# Exploring side-chain replacements in a minibinder against LptC

The target is LptC, a periplasmic protein of the lipopolysaccharide export machinery, from Neisseriales.

Target sequence: MIKLLRSHRLFPVLLIGLTALLTVWLDQISRWDSHRRELDPDKPEYVAENLVATRYDKQGMLMDKLIATRMWQYPGKPDAYFENPDLYQYQQGALQYHVTGETGRYNNKSQQAYFDKKVVLIKPADSKQPETRLVSSAMFVDTGKRFASSKAPSVIYQGNSVANSIGFSYQESLGLLNLYSKTKIVYVK

Starting 65-residue minibinder: EKEVDADFASILNGNLYYAVFLEDGKARLYFQGEEVIADIIKKDEKEVILKYEDYTFTYIKLEEN

A model of the two together, with the target as the first chain:
């Protein structure tokens, strides 16, 4: 029987958003009294399952949404880790793209995410362009700058065109996708 | 269909651009649906600058972090 008194309830693992507020709240689920004993740095401090997290701008418009089957965070570490992450990015309420992978991590302070294994980025079709699909084994996403990149071999599908490249960068705000090396393109004029 | 091995490529607002470096400071550039011959003004690890007529094309390798 534990006889340690706790002055506050532990904050539930139901977390809203991977925003700066959420990361700060995790660091400052400070309602967990400082008598929270020595934490094993090799064991997660927080664990959530079937996570759905959303972030909104100052106008109340949805900015991004993250779905994952599992999330965990280690004591004193800023990164959150995810199993089967699925990240959606919005602009003015409209979905711009989403990214999936088998594992990932996210630093809310830097707004940087890393996706690993079977990573797919999908940009939905719009009135001027067909759907774009980027497939790779690893992908970096900066949610603050609306930027994605990879140094790994990647396959890019758009309409009936396919490109292979080692490395790419995608600046969504500019509509610019760069393919860096060993690029082979099959396209229709 | 066309198949090309390019030294680099980009897609800007759905428009495809690519370049194949040639000898003698030239590059075969896909521009406005046509392949044209451009002069290589600069080519290093960080950027490539090509010139075709009055157009200057600058390709910059974006750094993450």
């Amino acid at each position: 029987m534990i006889k340690l008194l706790r002055s506050h309830r532990l904050f539930p693992v139901l977390l809203i958003g991977l925003t700066a507020l959420l990361t700060v709240w995790l660091d400052q689920i400070s309602r967990w009294d400082s008598h929270r004993r020595e934490l094993d740095p090799d064991k997660p401090e927080y664990v959530a399952e079937n996570l759905v997290a959303t972030r909104y701008d100052k106008q109340g418009m949805l900015m991004d949404k993250l779905i994952a089957t599992r999330m965990w965070q280690y004591p004193g570490k800023p990164d959150a880790y995810f199993e089967n992450p699925d990240l959606y990015q919005y602009q003015q309420g409209a979905l711009q793209y989403h990214v999936t992978g088998e594992t990932g991590r996210y630093n809310n302070k830097s707004q940087q995410a890393y996706f690993d294994k079977k990573v797919v980025l999908i940009k939905p079709a719009d009135s001027k362009q067909p759907e774009t699909r980027l497939v790779s084994s690893a992908m970096f996403v900066d949610t603050g700058k609306r930027f994605a990149s990879s140094k790994a071999p990647s396959v890019i599908y758009q309409g009936n065109s396919v490109a292979n490249s080692i490395g790419f960068s995608y600046q969504e705000s500019l509509g610019l996708l760069n393919l860096y090396s060993k690029t082979k393109i099959v396209y229709v004029k | 269909e066309k198949e090309v091995d390019a030294d680099f490529a980009s897609i800007l607002n759905g428009n495809l651009y690519y370049a194949v470096f040639l000898e003698d400071g030239k590059a075969r550039l896909y521009f406005q649906g046509e392949e044209v011959i451009a002069d290589i003004i600069k080519k290093d690890e960080k950027e490539v600058i090509l010139k075709y007529e009055d157009y200057t094309f600058t390709y910059i390798k974006l750094e993450e972090n």

The site centres on two target strands, Gly175 to Leu179 and Lys184 to Tyr187. The binder's second and first strands, respectively, run alongside them and form backbone hydrogen bonds. Residues numbered above 100 are the target's, and all others are the binder's.

All structures and binding effects described here are computed, not measured. Each candidate is built on, and compared with, the best design so far.

## Val4→Thr/Tyr18→Lys/Glu64→Leu

What happens when two strand residues become more polar and the tail gains a leucine?

Result: The candidate scores below the starting design, which is kept. Originally, Val4 pairs with the backbone of target Ile185, Tyr18 lies against Ile185 and Tyr187, and Glu64 touches Phe140. Lysine may cover these nonpolar surfaces poorly, but the new complex is too uncertain to show it.

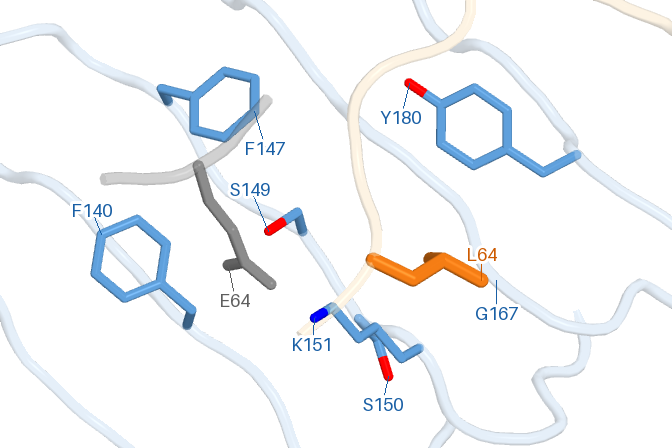
Glu64→Leu near target Phe140 and Phe147, overlaid on the earlier pose, with the old side chain gray, the new one orange and target residues blue. Throughout, dashed lines are the polar contacts of just the one model drawn; only those that persist from model to model count as bonds in the text.

## Glu1→Gln/Ser10→Gln/Tyr18→Phe

How does the binder fare with two new glutamines and a ring stripped of its hydroxyl?

Result: Predicted affinity increases, and all three replacements carry forward. Gln1 still touches target Val186. On the second strand, Ser10 rests only on Asn178, whereas the longer Gln10 hydrogen-bonds to it and also reaches Leu176. Phe18 gives up a hydrogen bond to Tyr187 but stays against that ring and Ile185. The individual contributions cannot be separated.

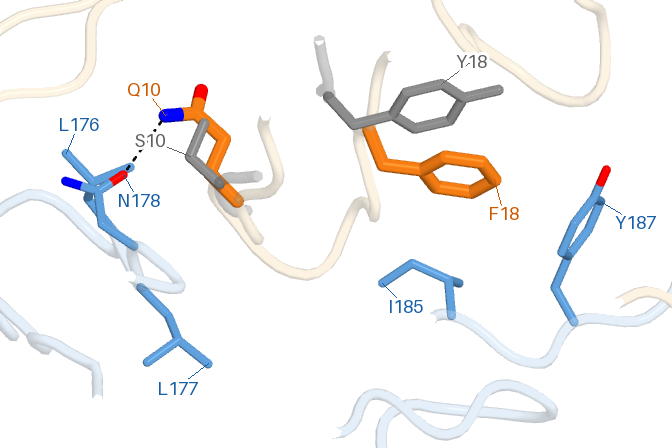
Ser10→Gln and Tyr18→Phe with target Leu176, Asn178, Ile185 and Tyr187.

## Ala9→Val/Leu12→Ile/Lys61→Leu

What do branched nonpolar side chains do in the second strand and tail?

Result: The modelled interaction gets weaker, so the set is dropped. Val9 keeps alanine's contacts with target Leu179 and adds Thr183 and Ile185, while Ile12 stays on Leu176. However, Leu61 loses lysine's contact with Tyr180, and Ala6 no longer nestles against Thr183. Valine may crowd this corner.

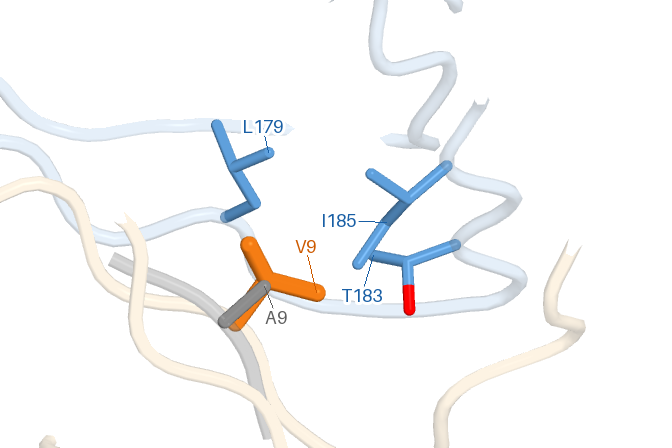
Ala9→Val among target Leu179, Thr183 and Ile185.

## Ile11→Met/Leu12→Gln/Phe18→Tyr

Suppose the second strand takes two flexible side chains and position 18 regains its hydroxyl: what follows?

Result: The changes are expected to hurt and are not kept. Met11 preserves isoleucine's contacts with target Gln158 and Leu177. Gln12 adds a hydrogen bond to the Leu174 backbone, and Tyr18 restores one to Tyr187. Meanwhile, Glu35 loses its own bond to Tyr187. New hydrogen bonds may not repay the cost of pulling polar groups out of water.

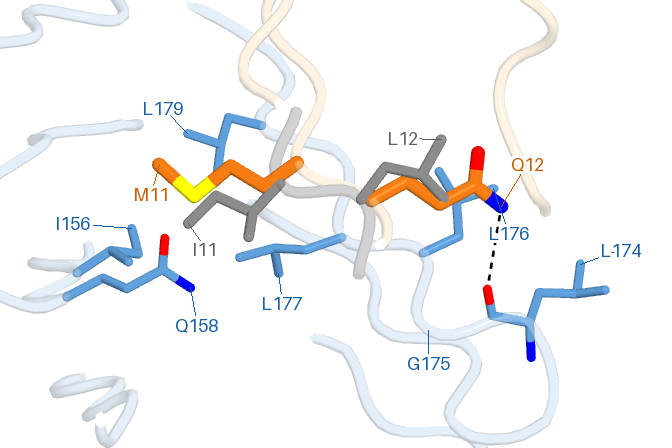
Ile11→Met and Leu12→Gln near target Gln158, Leu174, Leu176 and Leu177.

## Leu12→Lys/Ile60→Asn

What comes of making two nonpolar strand positions polar?

Result: This candidate scores above the best design so far and takes its place. Like leucine, Lys12 leans on target Leu176, plausibly using its hydrocarbon stem while its charge stays in water. Position 60 only grazes Asn178 either way, and Glu3 loses its salt bridge to Lys184. These contacts do not explain the gain.

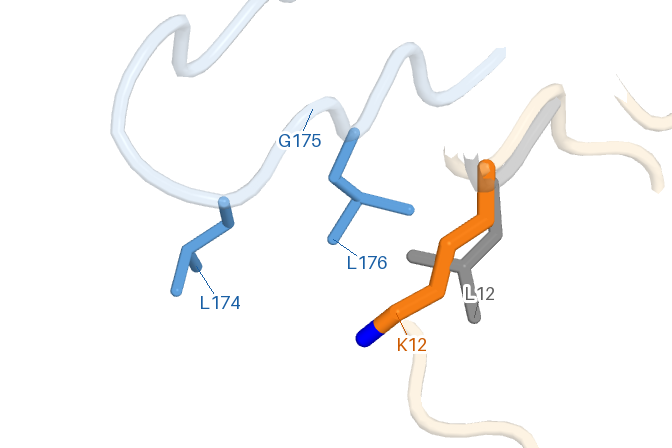
Leu12→Lys beside target Leu174, Gly175 and Leu176.

## Val4→His/Leu62→Ile/Asn65→Phe

How do rings in the first strand and at the tail's tip, plus a leucine isomer, affect the complex?

Result: Predicted affinity decreases sharply, and the candidate is discarded. The tail gains contacts, Ile62 with target Phe147 and Phe65 with Ser149 and Lys151. His4 keeps its backbone bond to Ile185 but loses valine's contact with Tyr187, from which Lys2 and Tyr30 also withdraw. The tail's gains apparently cannot offset this disruption.

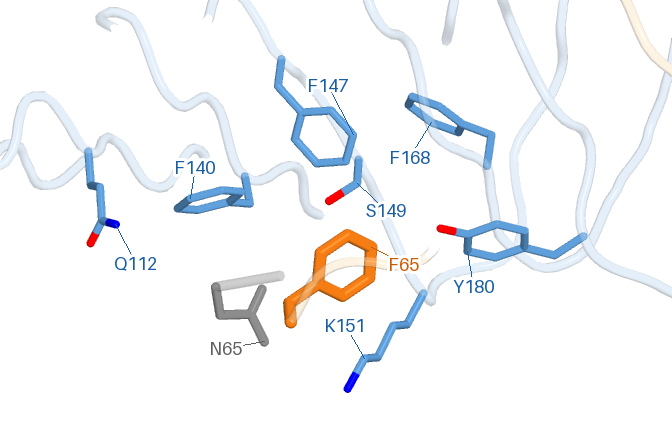
Asn65→Phe near target Phe147, Ser149 and Lys151.

## Ile11→Met/Asn13→Asp/Phe18→Asp

What is the effect of two aspartates and a methionine around the second and third strands?

Result: The modelled interaction gets much weaker, and nothing is retained. No reliable pose emerges. Beforehand, Ile11 and Asn13 pair with the backbone at target Leu177 and Gly175, and Phe18 covers Ile185 and Tyr187. A short, charged aspartate seems ill suited to that last job.

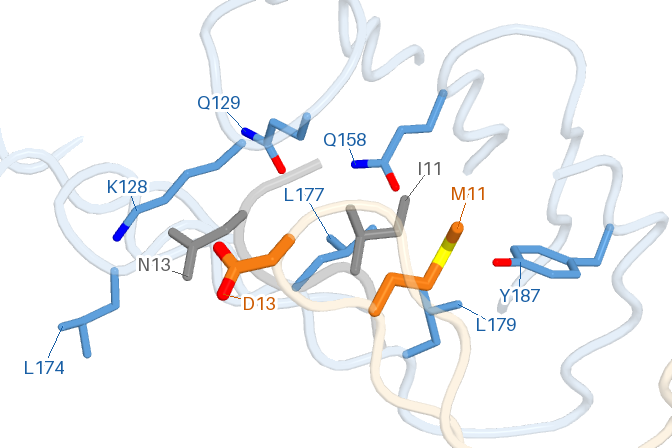
Ile11→Met and Asn13→Asp near target Gln129, Gln158 and Leu177.

## Asp5→Ile/Phe18→Leu/Glu64→Asn

What if position 18 turns aliphatic while two acidic residues are removed?

Result: The candidate scores far below the best design so far and is set aside, with its placement uncertain. Asp5 and Glu64 only brush the target beforehand, which makes Phe18 a suspect. Leucine is nonpolar too, but lacks a flat ring to offer target Tyr187.

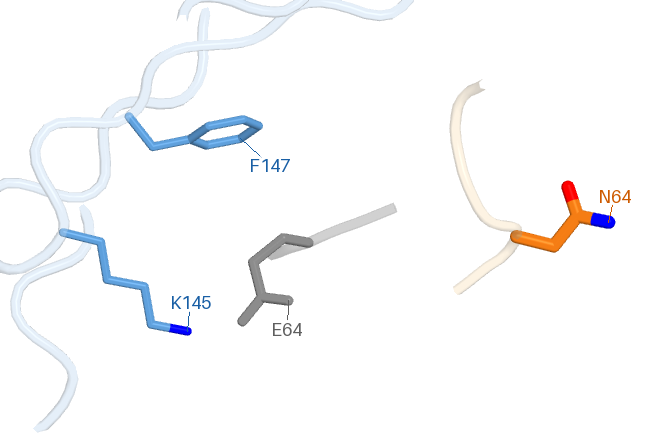
Glu64→Asn near target Lys145 and Phe147, overlaid on the earlier pose.

## Ala6→Leu/Leu16→Ala

What happens when a loop alanine and a third-strand leucine trade identities?

Result: The swap is expected to hurt badly and is rejected. The model finds no convincing complex. Ala6 normally sits against target Thr183, bonded to its backbone, where leucine may not fit. Leu16 only skims Ser161 and Ile185, though shrinking it could loosen the binder's own structure.

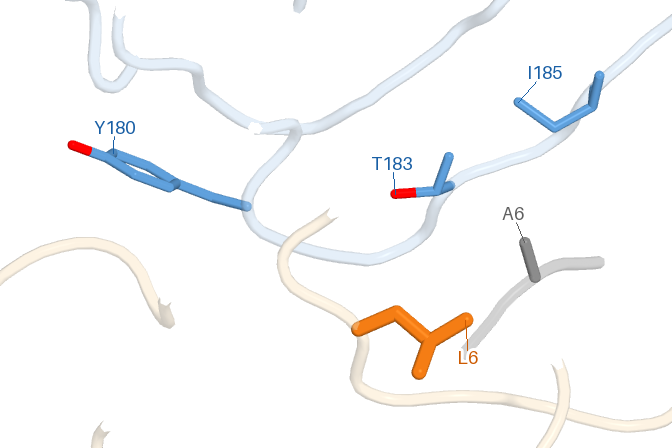
Ala6→Leu near target Tyr180, Thr183 and Ile185, overlaid on the earlier pose.

## Tyr59→Phe/Asn65→Asp

How much do a hydroxyl in the last strand and a charge on the terminal residue matter?

Result: Predicted affinity decreases steeply, so neither change stays. Tyr59 rests on target Asn178 and Tyr180, while Asn65 is only loosely near Gln112 and Phe140. With no trustworthy pose for the candidate, the cause is unclear.

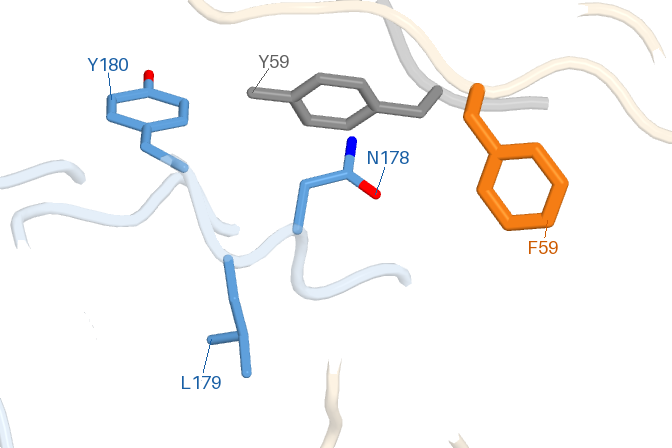
Tyr59→Phe near target Asn178, Leu179 and Tyr180, overlaid on the earlier pose.

## Asn15→Ile/Tyr55→Lys/Tyr59→Phe

And if the same phenylalanine comes with different partners, in the third and last strands?

Result: The modelled interaction gets stronger, and all three replacements join the best design so far. Ile15 makes a faint new contact with target Gln158, position 55 stays clear of the target, and Phe59 leaves Asn178 and Tyr180. The interface offers no clear reason for the gain, but Phe59 is evidently tolerable in this company.

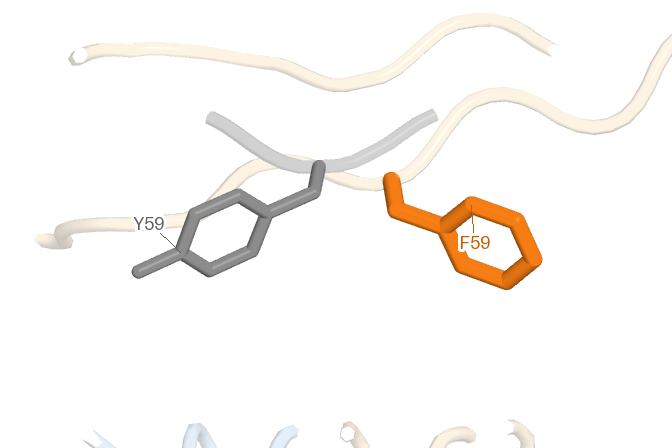
Tyr59→Phe, with the old binder overlaid on the new pose and no target residue close enough to draw.

## Glu3→Lys/Phe18→Asn/Asn65→Gln

What follows from a charge reversal in the first strand and new amides at positions 18 and 65?

Result: This set scores far below the best design so far and is dropped. Glu3 lies against target Lys184 and Val186, but Lys3 leaves Lys184, perhaps through charge repulsion. Asn18 touches Ile185 and hydrogen-bonds to Tyr187, yet no longer packs against its ring. Gln65 stays peripheral.

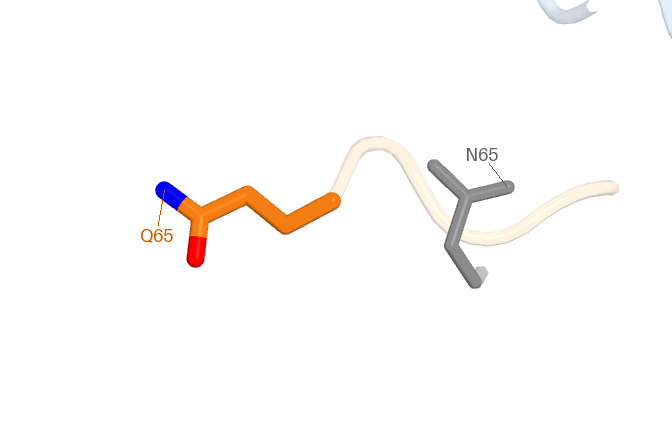
Asn65→Gln, with the old binder overlaid on the new pose and no target residue within drawing range.

## Ile11→His/Leu16→Tyr/Glu35→Asp

How does the binder respond to two polar rings and a shorter acid, all on strands?

Result: The combination is expected to hurt greatly and is not adopted. Its pose is unresolved. Histidine may match target Gln158 and Leu177 less well than Ile11 does, and tyrosine adds bulk where Leu16 lightly touches Ile185. Asp35 may fall short of the salt bridge Glu35 makes with Lys189.

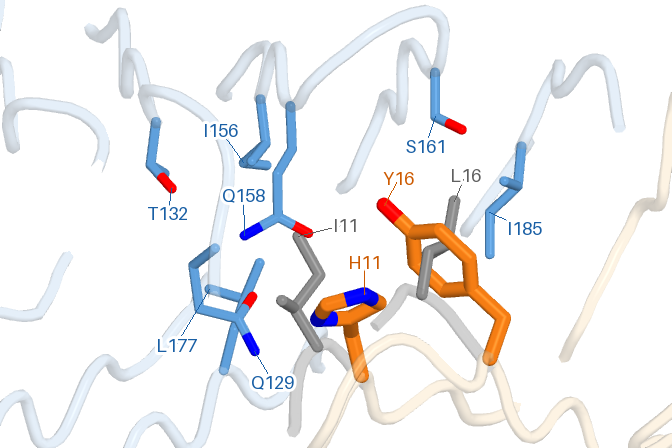
Ile11→His and Leu16→Tyr near target Ile156, Gln158, Leu177 and Ile185.

## Glu3→Arg/Ala9→Val/Asn65→Ala

What does arginine do at position 3, alongside valine at 9 and a trimmed terminal residue?

Result: Predicted affinity decreases markedly, and the candidate is abandoned. Arg3, like lysine, loses contact with target Lys184. Val9 again reaches Thr183 and Ile185 while Ala6 loses its packing, and this time the backbone bond to Leu179 disappears. Ala65 gains a contact with Phe147.

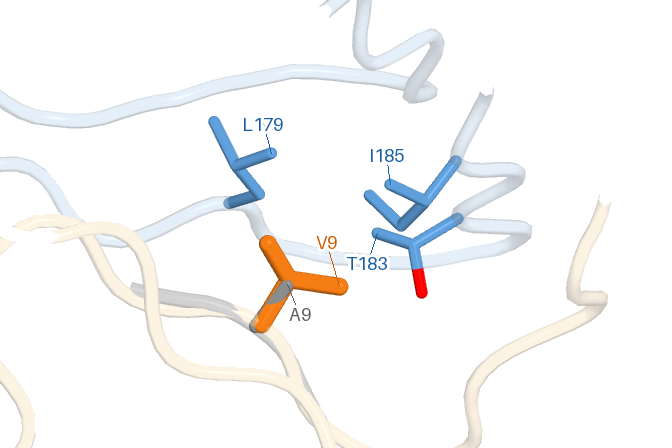
Ala9→Val beside target Leu179, Thr183 and Ile185.

## Gln1→Met/Asn13→Asp

What happens with a nonpolar first residue and an acid in the loop after the second strand?

Result: The modelled interaction gets far weaker, so both are discarded. Met1 adds target Val188 to its Val186 contact, and Asp13 keeps the backbone bond to Gly175. However, the binder shifts, separating Lys2 from Tyr187, Ala6 from Thr183 and Ile11 from Gln158. Either replacement could be responsible.

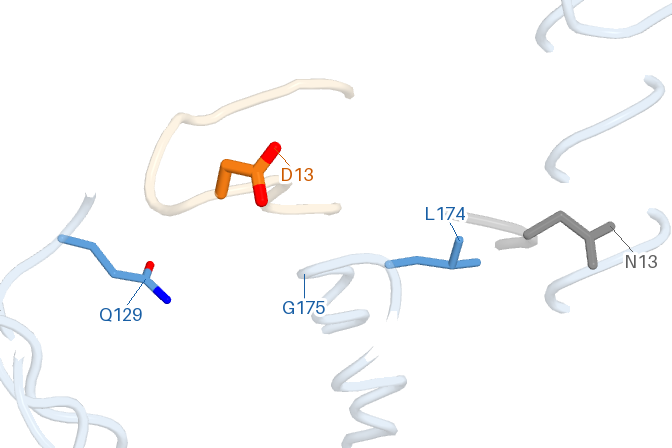
Asn13→Asp near target Gln129, Leu174 and Gly175, with the old binder overlaid on the new pose.

## Gln10→Val/Ile15→Asp/Phe18→Met

How do a shorter side chain, a new acid and a flexible substitute for the ring work together?

Result: They score far below the best design so far and are left behind. In a shifted pose, Asp15 forms a salt bridge with target Lys189 and a hydrogen bond to Tyr187. But Val10 keeps only a trace of glutamine's contact with Leu176 and Asn178, and Met18 leaves the target altogether. The lost packing probably outweighs the polar gains.

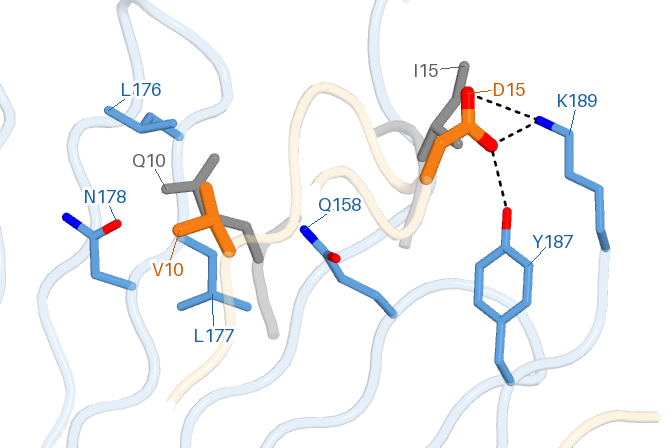
Gln10→Val and Ile15→Asp with target Leu176, Asn178, Tyr187 and Lys189.

## Phe18→His/Asn65→Ser

What about a polar ring at position 18, paired with a terminal serine?

Result: Predicted affinity decreases substantially, and the pair is not kept. His18 retains contact with target Ile185 and Tyr187 and adds a hydrogen bond to the latter. Yet Lys2 and Tyr30 lose their packing on Tyr187, Gln10 leaves Asn178, and Ser65 has no lasting contact. A smaller, polar ring may support this cluster less well.

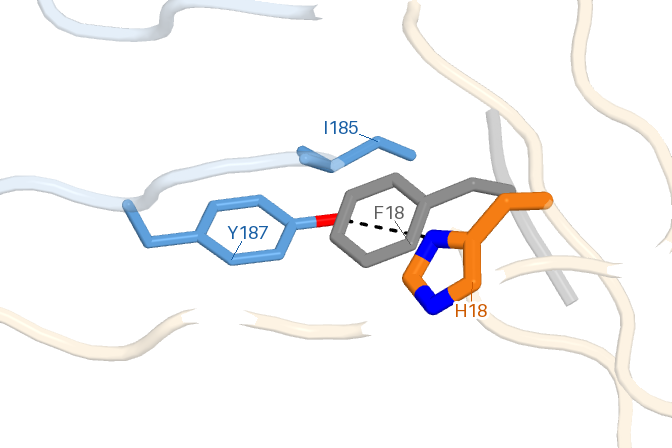
Phe18→His against target Ile185 and Tyr187.

## The overall best design

The best design carries Glu1→Gln/Ser10→Gln/Leu12→Lys/Asn15→Ile/Tyr18→Phe/Tyr55→Lys/Tyr59→Phe/Ile60→Asn. It scores far above the start, with a confidently predicted interface.

Final sequence: QKEVDADFAQIKNGILYFAVFLEDGKARLYFQGEEVIADIIKKDEKEVILKYEDKTFTFNKLEEN

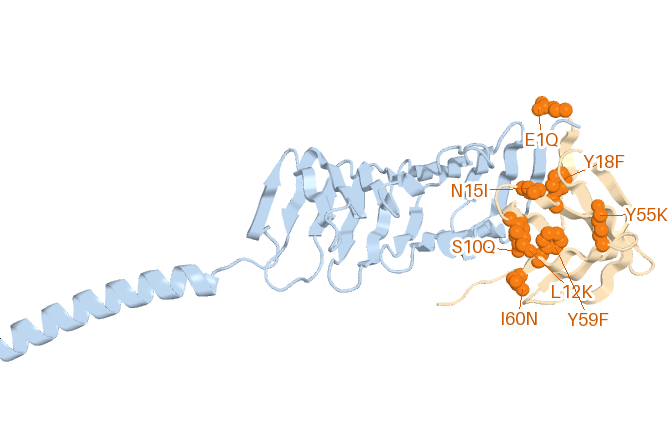
The final complex, with the target pale blue, the binder pale orange and side chains that differ from the start as orange spheres.

## What this target wants

The predictions favor backbone pairing along both target strands: binder positions 2, 4 and 6 with Tyr187, Ile185 and Thr183, and positions 9, 11 and 13 with Leu179, Leu177 and Gly175. Because replacements always come in groups, the side-chain preferences are inferences.

The models favor phenylalanine at 18 over target Ile185 and Tyr187, supported by Lys2 and Tyr30. They also favor small residues at 6 and 9, isoleucine at 11, and long polar side chains at 10 and 12 that can lie across Leu176. Acids at 3, 5 and 35 suit the neighbouring target Lys184 and Lys189.

The predictions argue against positive charge at 3, aspartate at 13, extra bulk near Thr183, and polar or nonaromatic substitutes for Phe18. Every candidate that alters position 65 also scores far lower, although its light contacts do not explain why. Extra hydrogen bonds or tail contacts are not expected to compensate for disturbed packing along the paired strands.